Q: The target is steroid Delta-isomerase from Actinomycetes: MPTHEEIEKIVRRYLSAAAMGTGEEIADLYSPEATVEDPVGTPAHVGRDQIVEFYQSVRGGEREIELLTLRIAANTAAFHFRVTTKIDDTTVVVEPIDVMTFDDDARIVSMKAIWSPSDLQTQG

The starting nanobody, numbered sequentially along its chain, is: QVQLVESGGGLVQAGGSLRLSCAASGFTISDYIAGWYRQAPGKQRELVAAIAPGGTTNYADFVKGRFTISRGNAKNTVYLQMNSLSVEDTAVYYCATRRFLTSGFPGEEYWGQGTQVTVSS

Predicted complex (target, then binder):
Amino acid sequence: MPTHEEIEKIVRRYLSAAAMGTGEEIADLYSPEATVEDPVGTPAHVGRDQIVEFYQSVRGGEREIELLTLRIAANTAAFHFRVTTKIDDTTVVVEPIDVMTFDDDARIVSMKAIWSPSDLQTQG
Amino acid sequence: QVQLVESGGGLVQAGGSLRLSCAASGFTISDYIAGWYRQAPGKQRELVAAIAPGGTTNYADFVKGRFTISRGNAKNTVYLQMNSLSVEDTAVYYCATRRFLTSGFPGEEYWGQGTQVTVSS
């Protein structure tokens, strides 16, 4: 079972890759047969090829990410963070809650992102 | 397939008002960030106003309280009420939407064909 410190390190790497990295860099944090459900209620992306395709297909804009709260228990992390995305002249803010489970090598096995369109906000 | 159709443009005298409409088909516009943009001859396209699914709005500084963006969810339509128009507001006005498919990752954007607004002195 991964330690608290190992899990926190991976969560922070995920957020850094989501902000400034490539879809491959994000996908590298996952186990080979991991699942991503984002947002919860949409079909899951299963395995590396689908996860890479997912994260690469939605790239665009400049992102800043701030971790607000992180909780870790056993092999599970839940975290609340703020994403600010600038695209064209528009700034969009969302504050999702993600839940991740990890394998013994501290790779992400399951990721569920909890947010809905009504959580999206625009800023001047 | 997704379609945005703008209407309500035209010729108006300075100080007048126009209401632009952007009707969406093929998707629920209230789930998207929606915005009005404009492009005058020889200038780059610029944001006028945006509205988010949660209801927050954003306006370009040049609007100075003269324009209001709103949404009519029953008609799947976004509006721009334009008051106190001046010659500098002459442009083609475009409606645009963007979906977010993951937390913080924008999806594809969709644009209308534009509607001409001409303000005469």

A: Every structure and binding outcome here is a computed prediction, not a measurement.

Q: How does Thr56Tyr, in the binder's CDR2, rank against the start?

A: It is predicted to bind far more weakly. Thr56 rests against target Gln121 and hydrogen-bonds to the backbone of target Thr122. The mutant cannot be placed reliably, perhaps because the ring is too large for that spot.

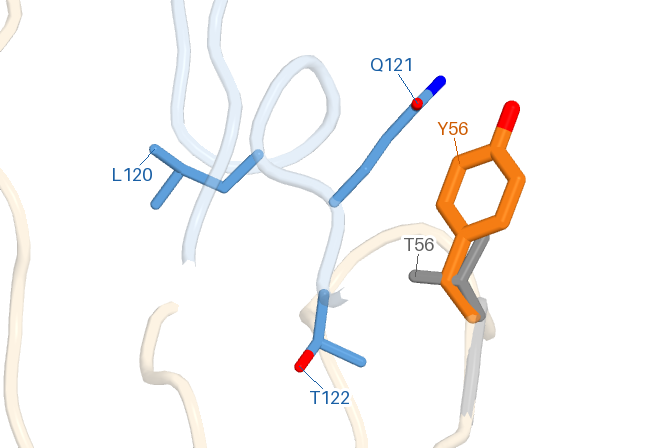
Thr56Tyr laid onto the earlier pose near target Leu120, Gln121 and Thr122, with the old side chain gray, the new orange and target residues blue. These views use one predicted model apiece and draw its polar contacts as dashes; the description keeps to bonds found in a majority of the models.

Q: If built, would Ser103Leu+Gly104Ser in CDR3 beat the start?

A: Probably not; it is expected to fall short. Binder residue 103 moves from target Phe81 and Pro96 to Tyr14 and Ala18, while 104 trades a backbone hydrogen bond to target Thr85 for contact with Phe54. The pose shifts, and binder Tyr37 loses its hydrogen bond to target Thr90.

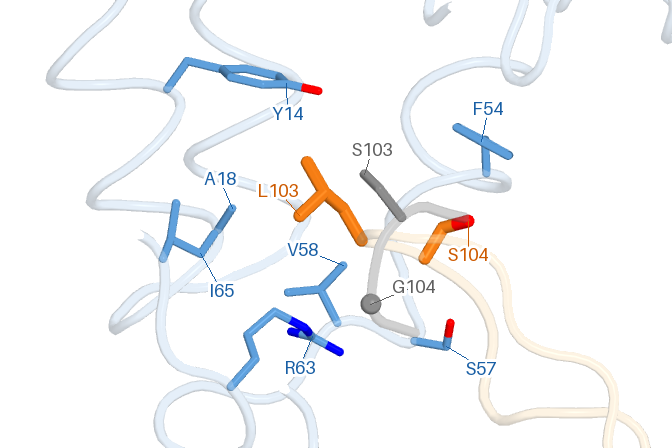
Ser103Leu+Gly104Ser near target Tyr14, Ala18 and Phe54, with the old binder laid onto the new pose.

Q: Is Thr102Tyr+Ser103Trp worth pursuing?

A: No, predicted binding is worse. Trp103 reaches a broad, mostly hydrophobic target patch and hydrogen-bonds to target Asp38, but binder residue 102 loses target Phe54. Binder Tyr37, Arg98 and Phe100 also lose contacts, which may outweigh the gain.

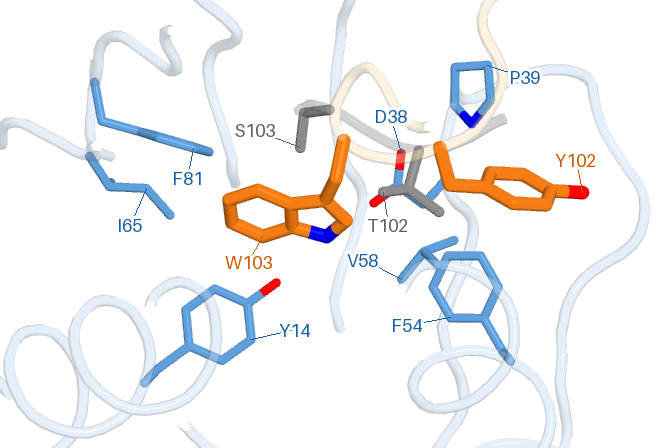
Thr102Tyr+Ser103Trp near target Tyr14, Asp38, Phe54 and Phe81.

Q: Which binds more strongly, the CDR3 mutant Phe100Ile+Pro106Ile or the start?

A: The start, by prediction. Binder Phe100 spans target Thr85, Val92 and Leu120, whereas isoleucine reaches only Leu120. Ile106 keeps proline's partners, so the missing ring is a plausible cause, though neither edit appears alone.

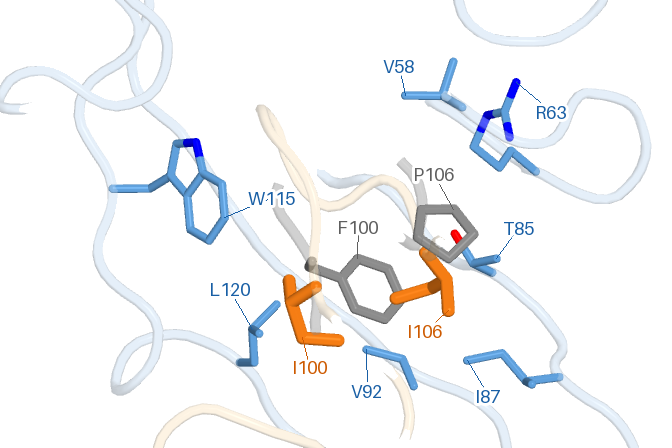
Phe100Ile+Pro106Ile near target Thr85, Ile87, Val92 and Leu120.

Q: Would Ala52Thr in CDR2 beat the start?

A: Probably not; its modelled binding is weaker. Threonine keeps alanine's contacts with target Gln121 and Thr122 and adds a hydrogen bond to the Leu120 backbone. However, binder Asn58 loses its packing against target Gly124, and binder Phe100 leaves target Thr85, suggesting that the added bulk disturbs the fit.

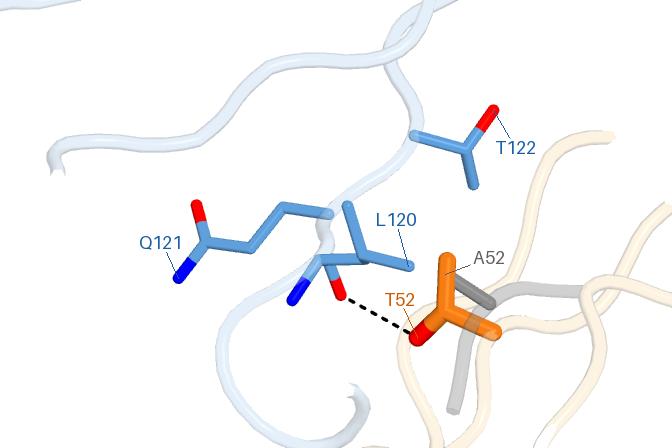
Ala52Thr beside target Leu120, Gln121 and Thr122.

Q: Is Ile33Pro in CDR1 worth taking further?

A: No, it is predicted to bind far worse. Ile33 makes hydrophobic contact with target Val92, and the mutant has no dependable pose. Proline restricts the backbone and removes its amide hydrogen, which may distort the loop's base.

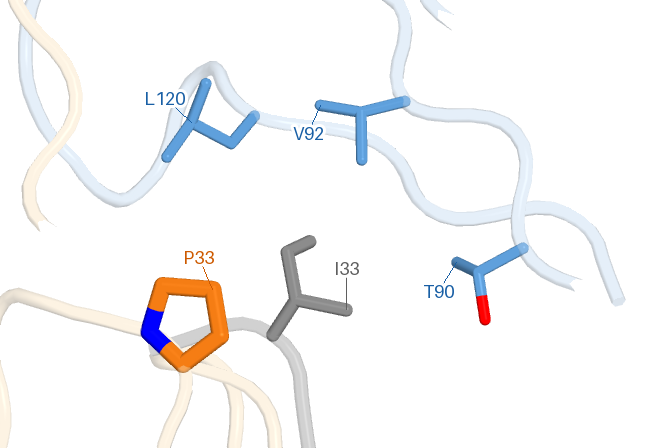
Ile33Pro near target Thr90, Val92 and Leu120.

Q: How does Ala50Gln+Pro53Phe in CDR2 compare with the start?

A: Computed binding is far weaker. Ala50 only grazes target Thr122, while Pro53 nestles against target Pro117 and Leu120. The larger replacements may crowd this surface, but the mutant's placement is too uncertain to tell.

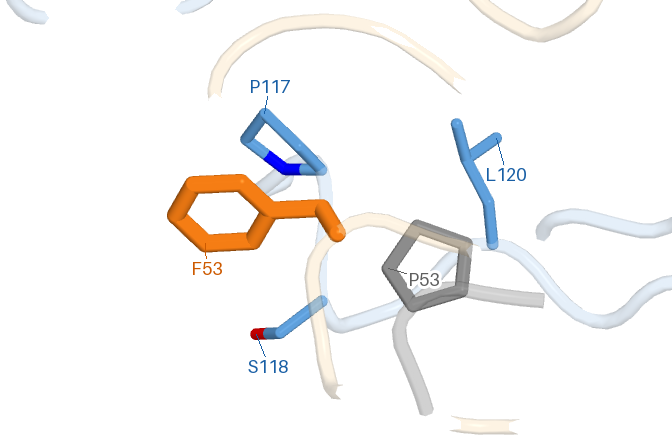
Pro53Phe near target Pro117, Ser118 and Leu120.

Q: If built, would Thr102Gly+Gly104Leu in CDR3 beat the start?

A: Most likely, yes; predicted binding improves, making this the current lead. Thr102 lies against target Asp38 and Phe54, which glycine only brushes. Leu104 reaches target Ala18 and Tyr55, and its backbone bonds to target Arg63 instead of Thr85. Glycine may free the loop to seat leucine on a hydrophobic surface, but the credit belongs to the pair.

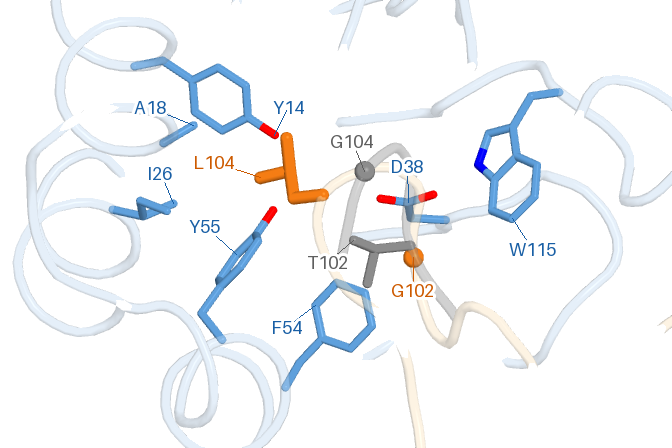
Thr102Gly+Gly104Leu near target Ala18, Asp38, Phe54 and Tyr55.

Q: Is adding Thr56Tyr+Gly102Phe worthwhile?

A: No, it is expected to bind far worse than the current lead. It replaces a hydrogen-bonding threonine and a flexible glycine with bulky rings, and no trustworthy pose emerges. Thr56Tyr alone does similar damage to the start, so the effect of Gly102Phe is unclear.

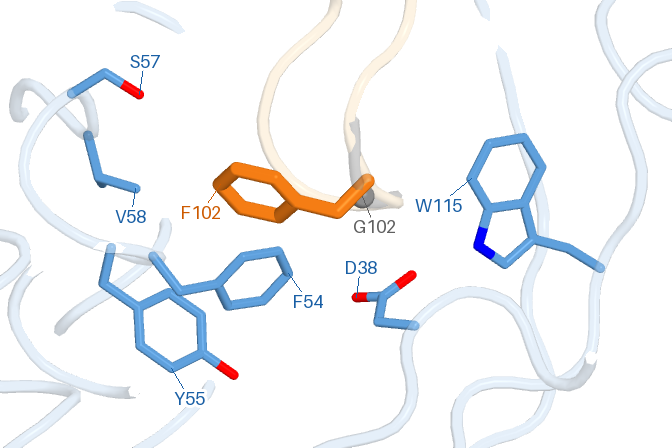
Gly102Phe near target Asp38, Phe54 and Trp115.

Q: Which is stronger, Gly54Arg in CDR2 or the current lead?

A: The current lead is predicted to be stronger. There, binder Gly54 only skims target Pro117, Ser118 and Leu120. Arginine forms a salt bridge with target Asp119 and bonds to the Ser118 backbone, but binder Thr56 loses its hold on target Gln121 and Thr122, apparently a poor exchange.

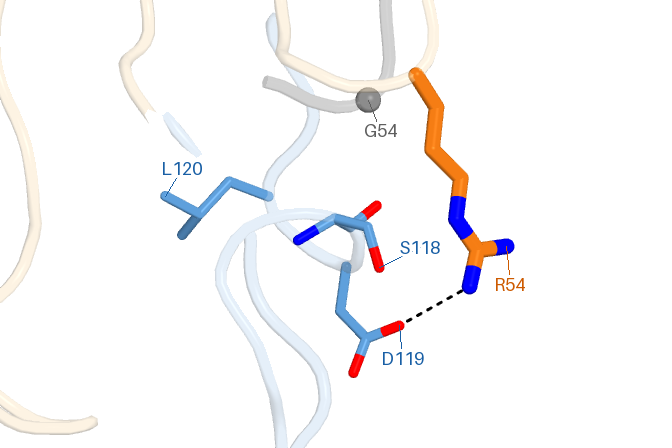
Gly54Arg beside target Ser118, Asp119 and Leu120.

Q: Would Gly54Ala beat the current lead?

A: Probably not; they are modelled as about even, so glycine stays. Alanine makes a backbone-to-backbone hydrogen bond with target Leu120 and touches Gln121. A small side chain seems to fit, though these contacts bring no clear benefit.

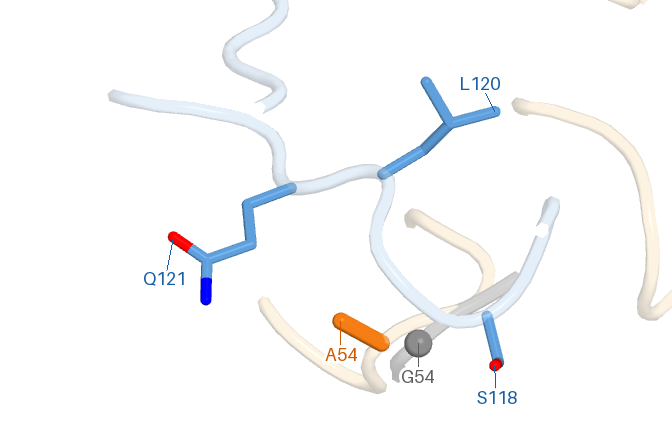
Gly54Ala beside target Ser118, Leu120 and Gln121.

Q: Is Gly102Lys+Leu104Ala worth pursuing?

A: No, computed binding is worse. Lys102 lies against target Asp38 and Phe54, while binder residue 104 leaves target Ala18 and Tyr55 for Val83 and Val94. Binder Ser103 also loses its backbone bond to target Asp38. Reversing the small and large side chains seems to undo the loop's fit.

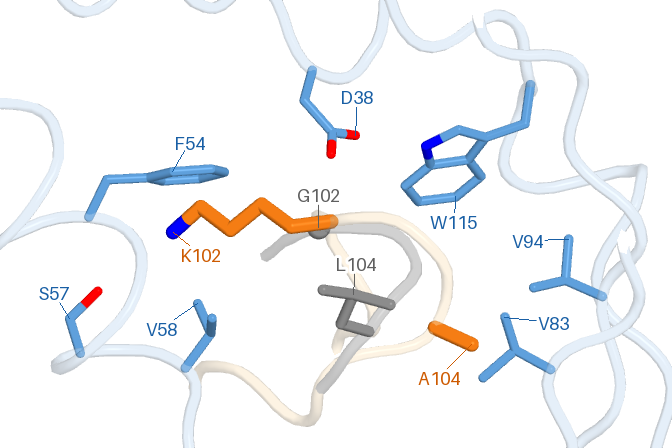
Gly102Lys+Leu104Ala near target Asp38, Phe54, Val83 and Val94, with the old binder laid onto the new pose.

Q: Where does Thr56His rank against the current lead?

A: Below it in predicted binding. Histidine makes only glancing contact with target Thr122, giving up threonine's hydrogen bond there and its packing against Gln121. The ring probably cannot put a polar atom where the hydroxyl sits.

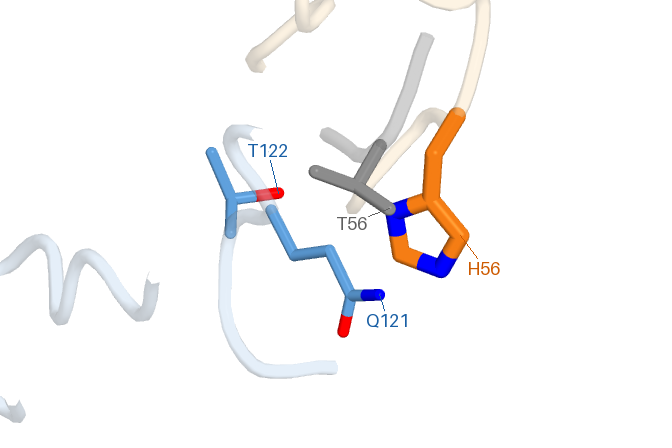
Thr56His beside target Gln121 and Thr122.

Q: If built, would Gly54Ser outdo the current lead?

A: Most likely, yes; it is predicted to bind better and becomes the current lead. Like alanine, serine pairs its backbone with target Leu120, but its hydroxyl also bonds to that residue's backbone. Since alanine changes little, the hydroxyl probably explains the gain.

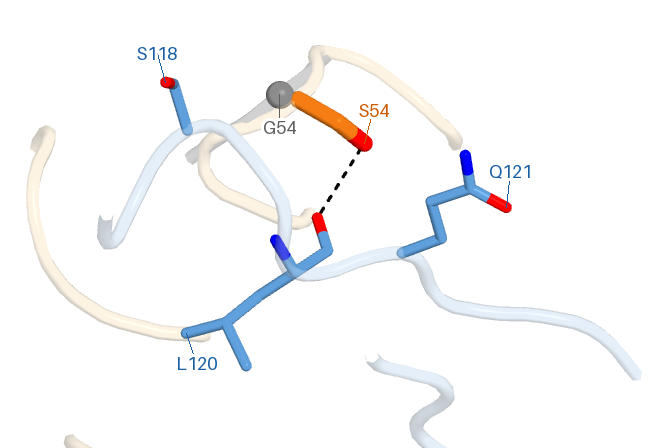
Gly54Ser beside target Ser118, Leu120 and Gln121.

Q: Is Phe105Ile in CDR3 worth taking further?

A: Yes, predicted binding is far better, and the edit joins the current lead. Phe105 contacts target Phe54, Tyr55 and Val58; isoleucine keeps the aromatic partners, and binder Leu104 gains target Val83. A compact side chain may help the loop settle, though the contacts hardly explain so large a gain.

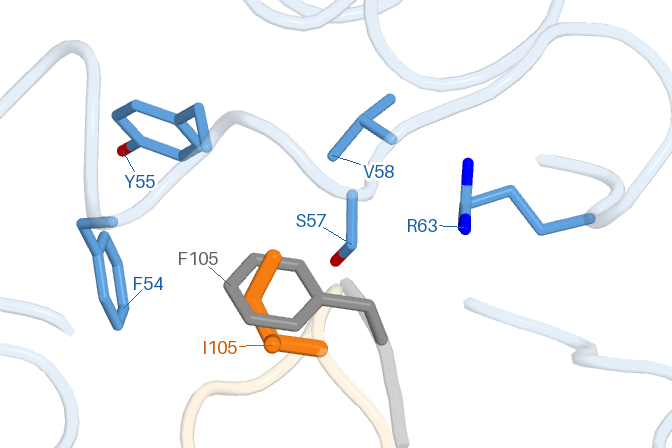
Phe105Ile near target Phe54, Tyr55 and Val58.

Q: Which binds more strongly, Asp31Leu in CDR1 or the current lead?

A: Neither; they are predicted to be about equal, so aspartate stays. Both side chains lean on target Pro117, suggesting that this contact depends little on charge.

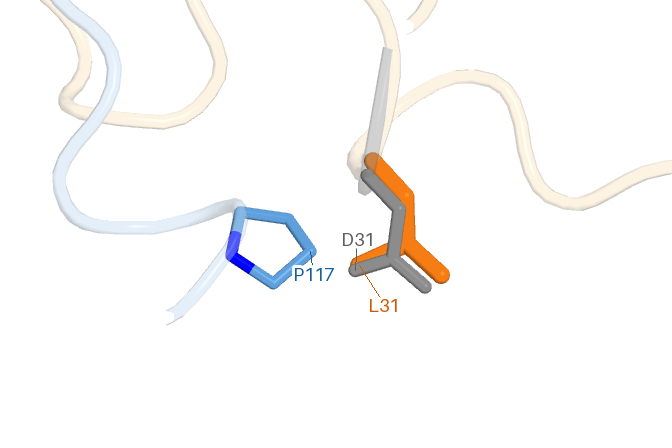
Asp31Leu beside target Pro117.

Q: Would Thr56Gln beat the current lead?

A: Probably not; it is expected to fall far short. Glutamine still touches target Gln121 but loses the bond to the Thr122 backbone, and binder Ser54 slips off target Gln121. Polarity alone seems insufficient without threonine's short reach.

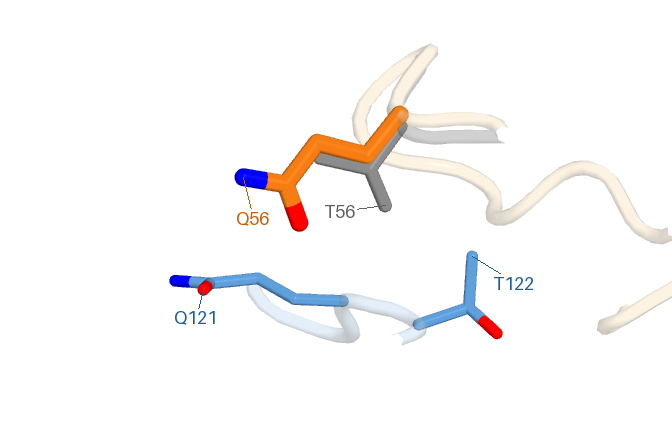
Thr56Gln beside target Gln121 and Thr122.

Q: Which design ranks best overall?

A: Gly54Ser+Thr102Gly+Gly104Leu+Phe105Ile, which has a confidently modelled interface and is predicted to bind far better than the start: QVQLVESGGGLVQAGGSLRLSCAASGFTISDYIAGWYRQAPGKQRELVAAIAPSGTTNYADFVKGRFTISRGNAKNTVYLQMNSLSVEDTAVYYCATRRFLGSLIPGEEYWGQGTQVTVSS

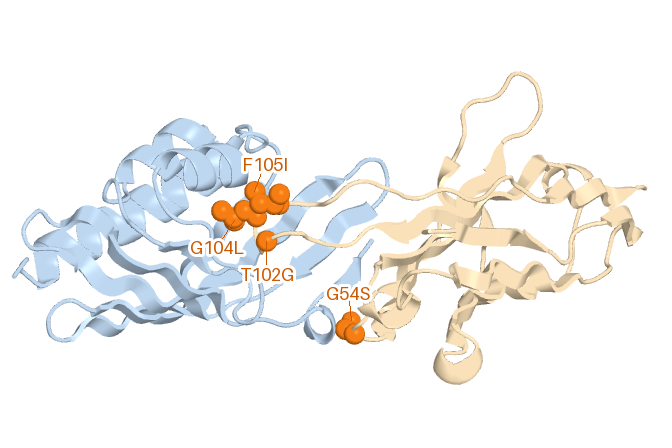
The final complex, with the target pale blue, the binder pale orange and side chains that differ from the start as orange spheres.

Q: What does this target want from a binder?

A: In CDR2, the predictions favor short hydroxyl side chains that bond to the target's backbone: binder Ser54 to target Leu120, and binder Thr56 to target Thr122, with compact Ala52 and Pro53 alongside in the loop.

In CDR3, they favor glycine at 102 paired with leucine at 104, which meets target Ala18 and Val83, and isoleucine at 105 against target Phe54 and Tyr55. Binder Phe100 and Ile33 supply further hydrophobic contact around target Val92, while binder position 31 accepts aspartate or leucine.

On the binder, they disfavor larger residues at 56, threonine at 52, arginine at 54 and proline at 33. Mutants that enlarge 102 or 103 also fare worse, though always alongside another edit. New contacts, even a salt bridge, tend not to help predicted binding when they displace the hydrogen bonds already in place.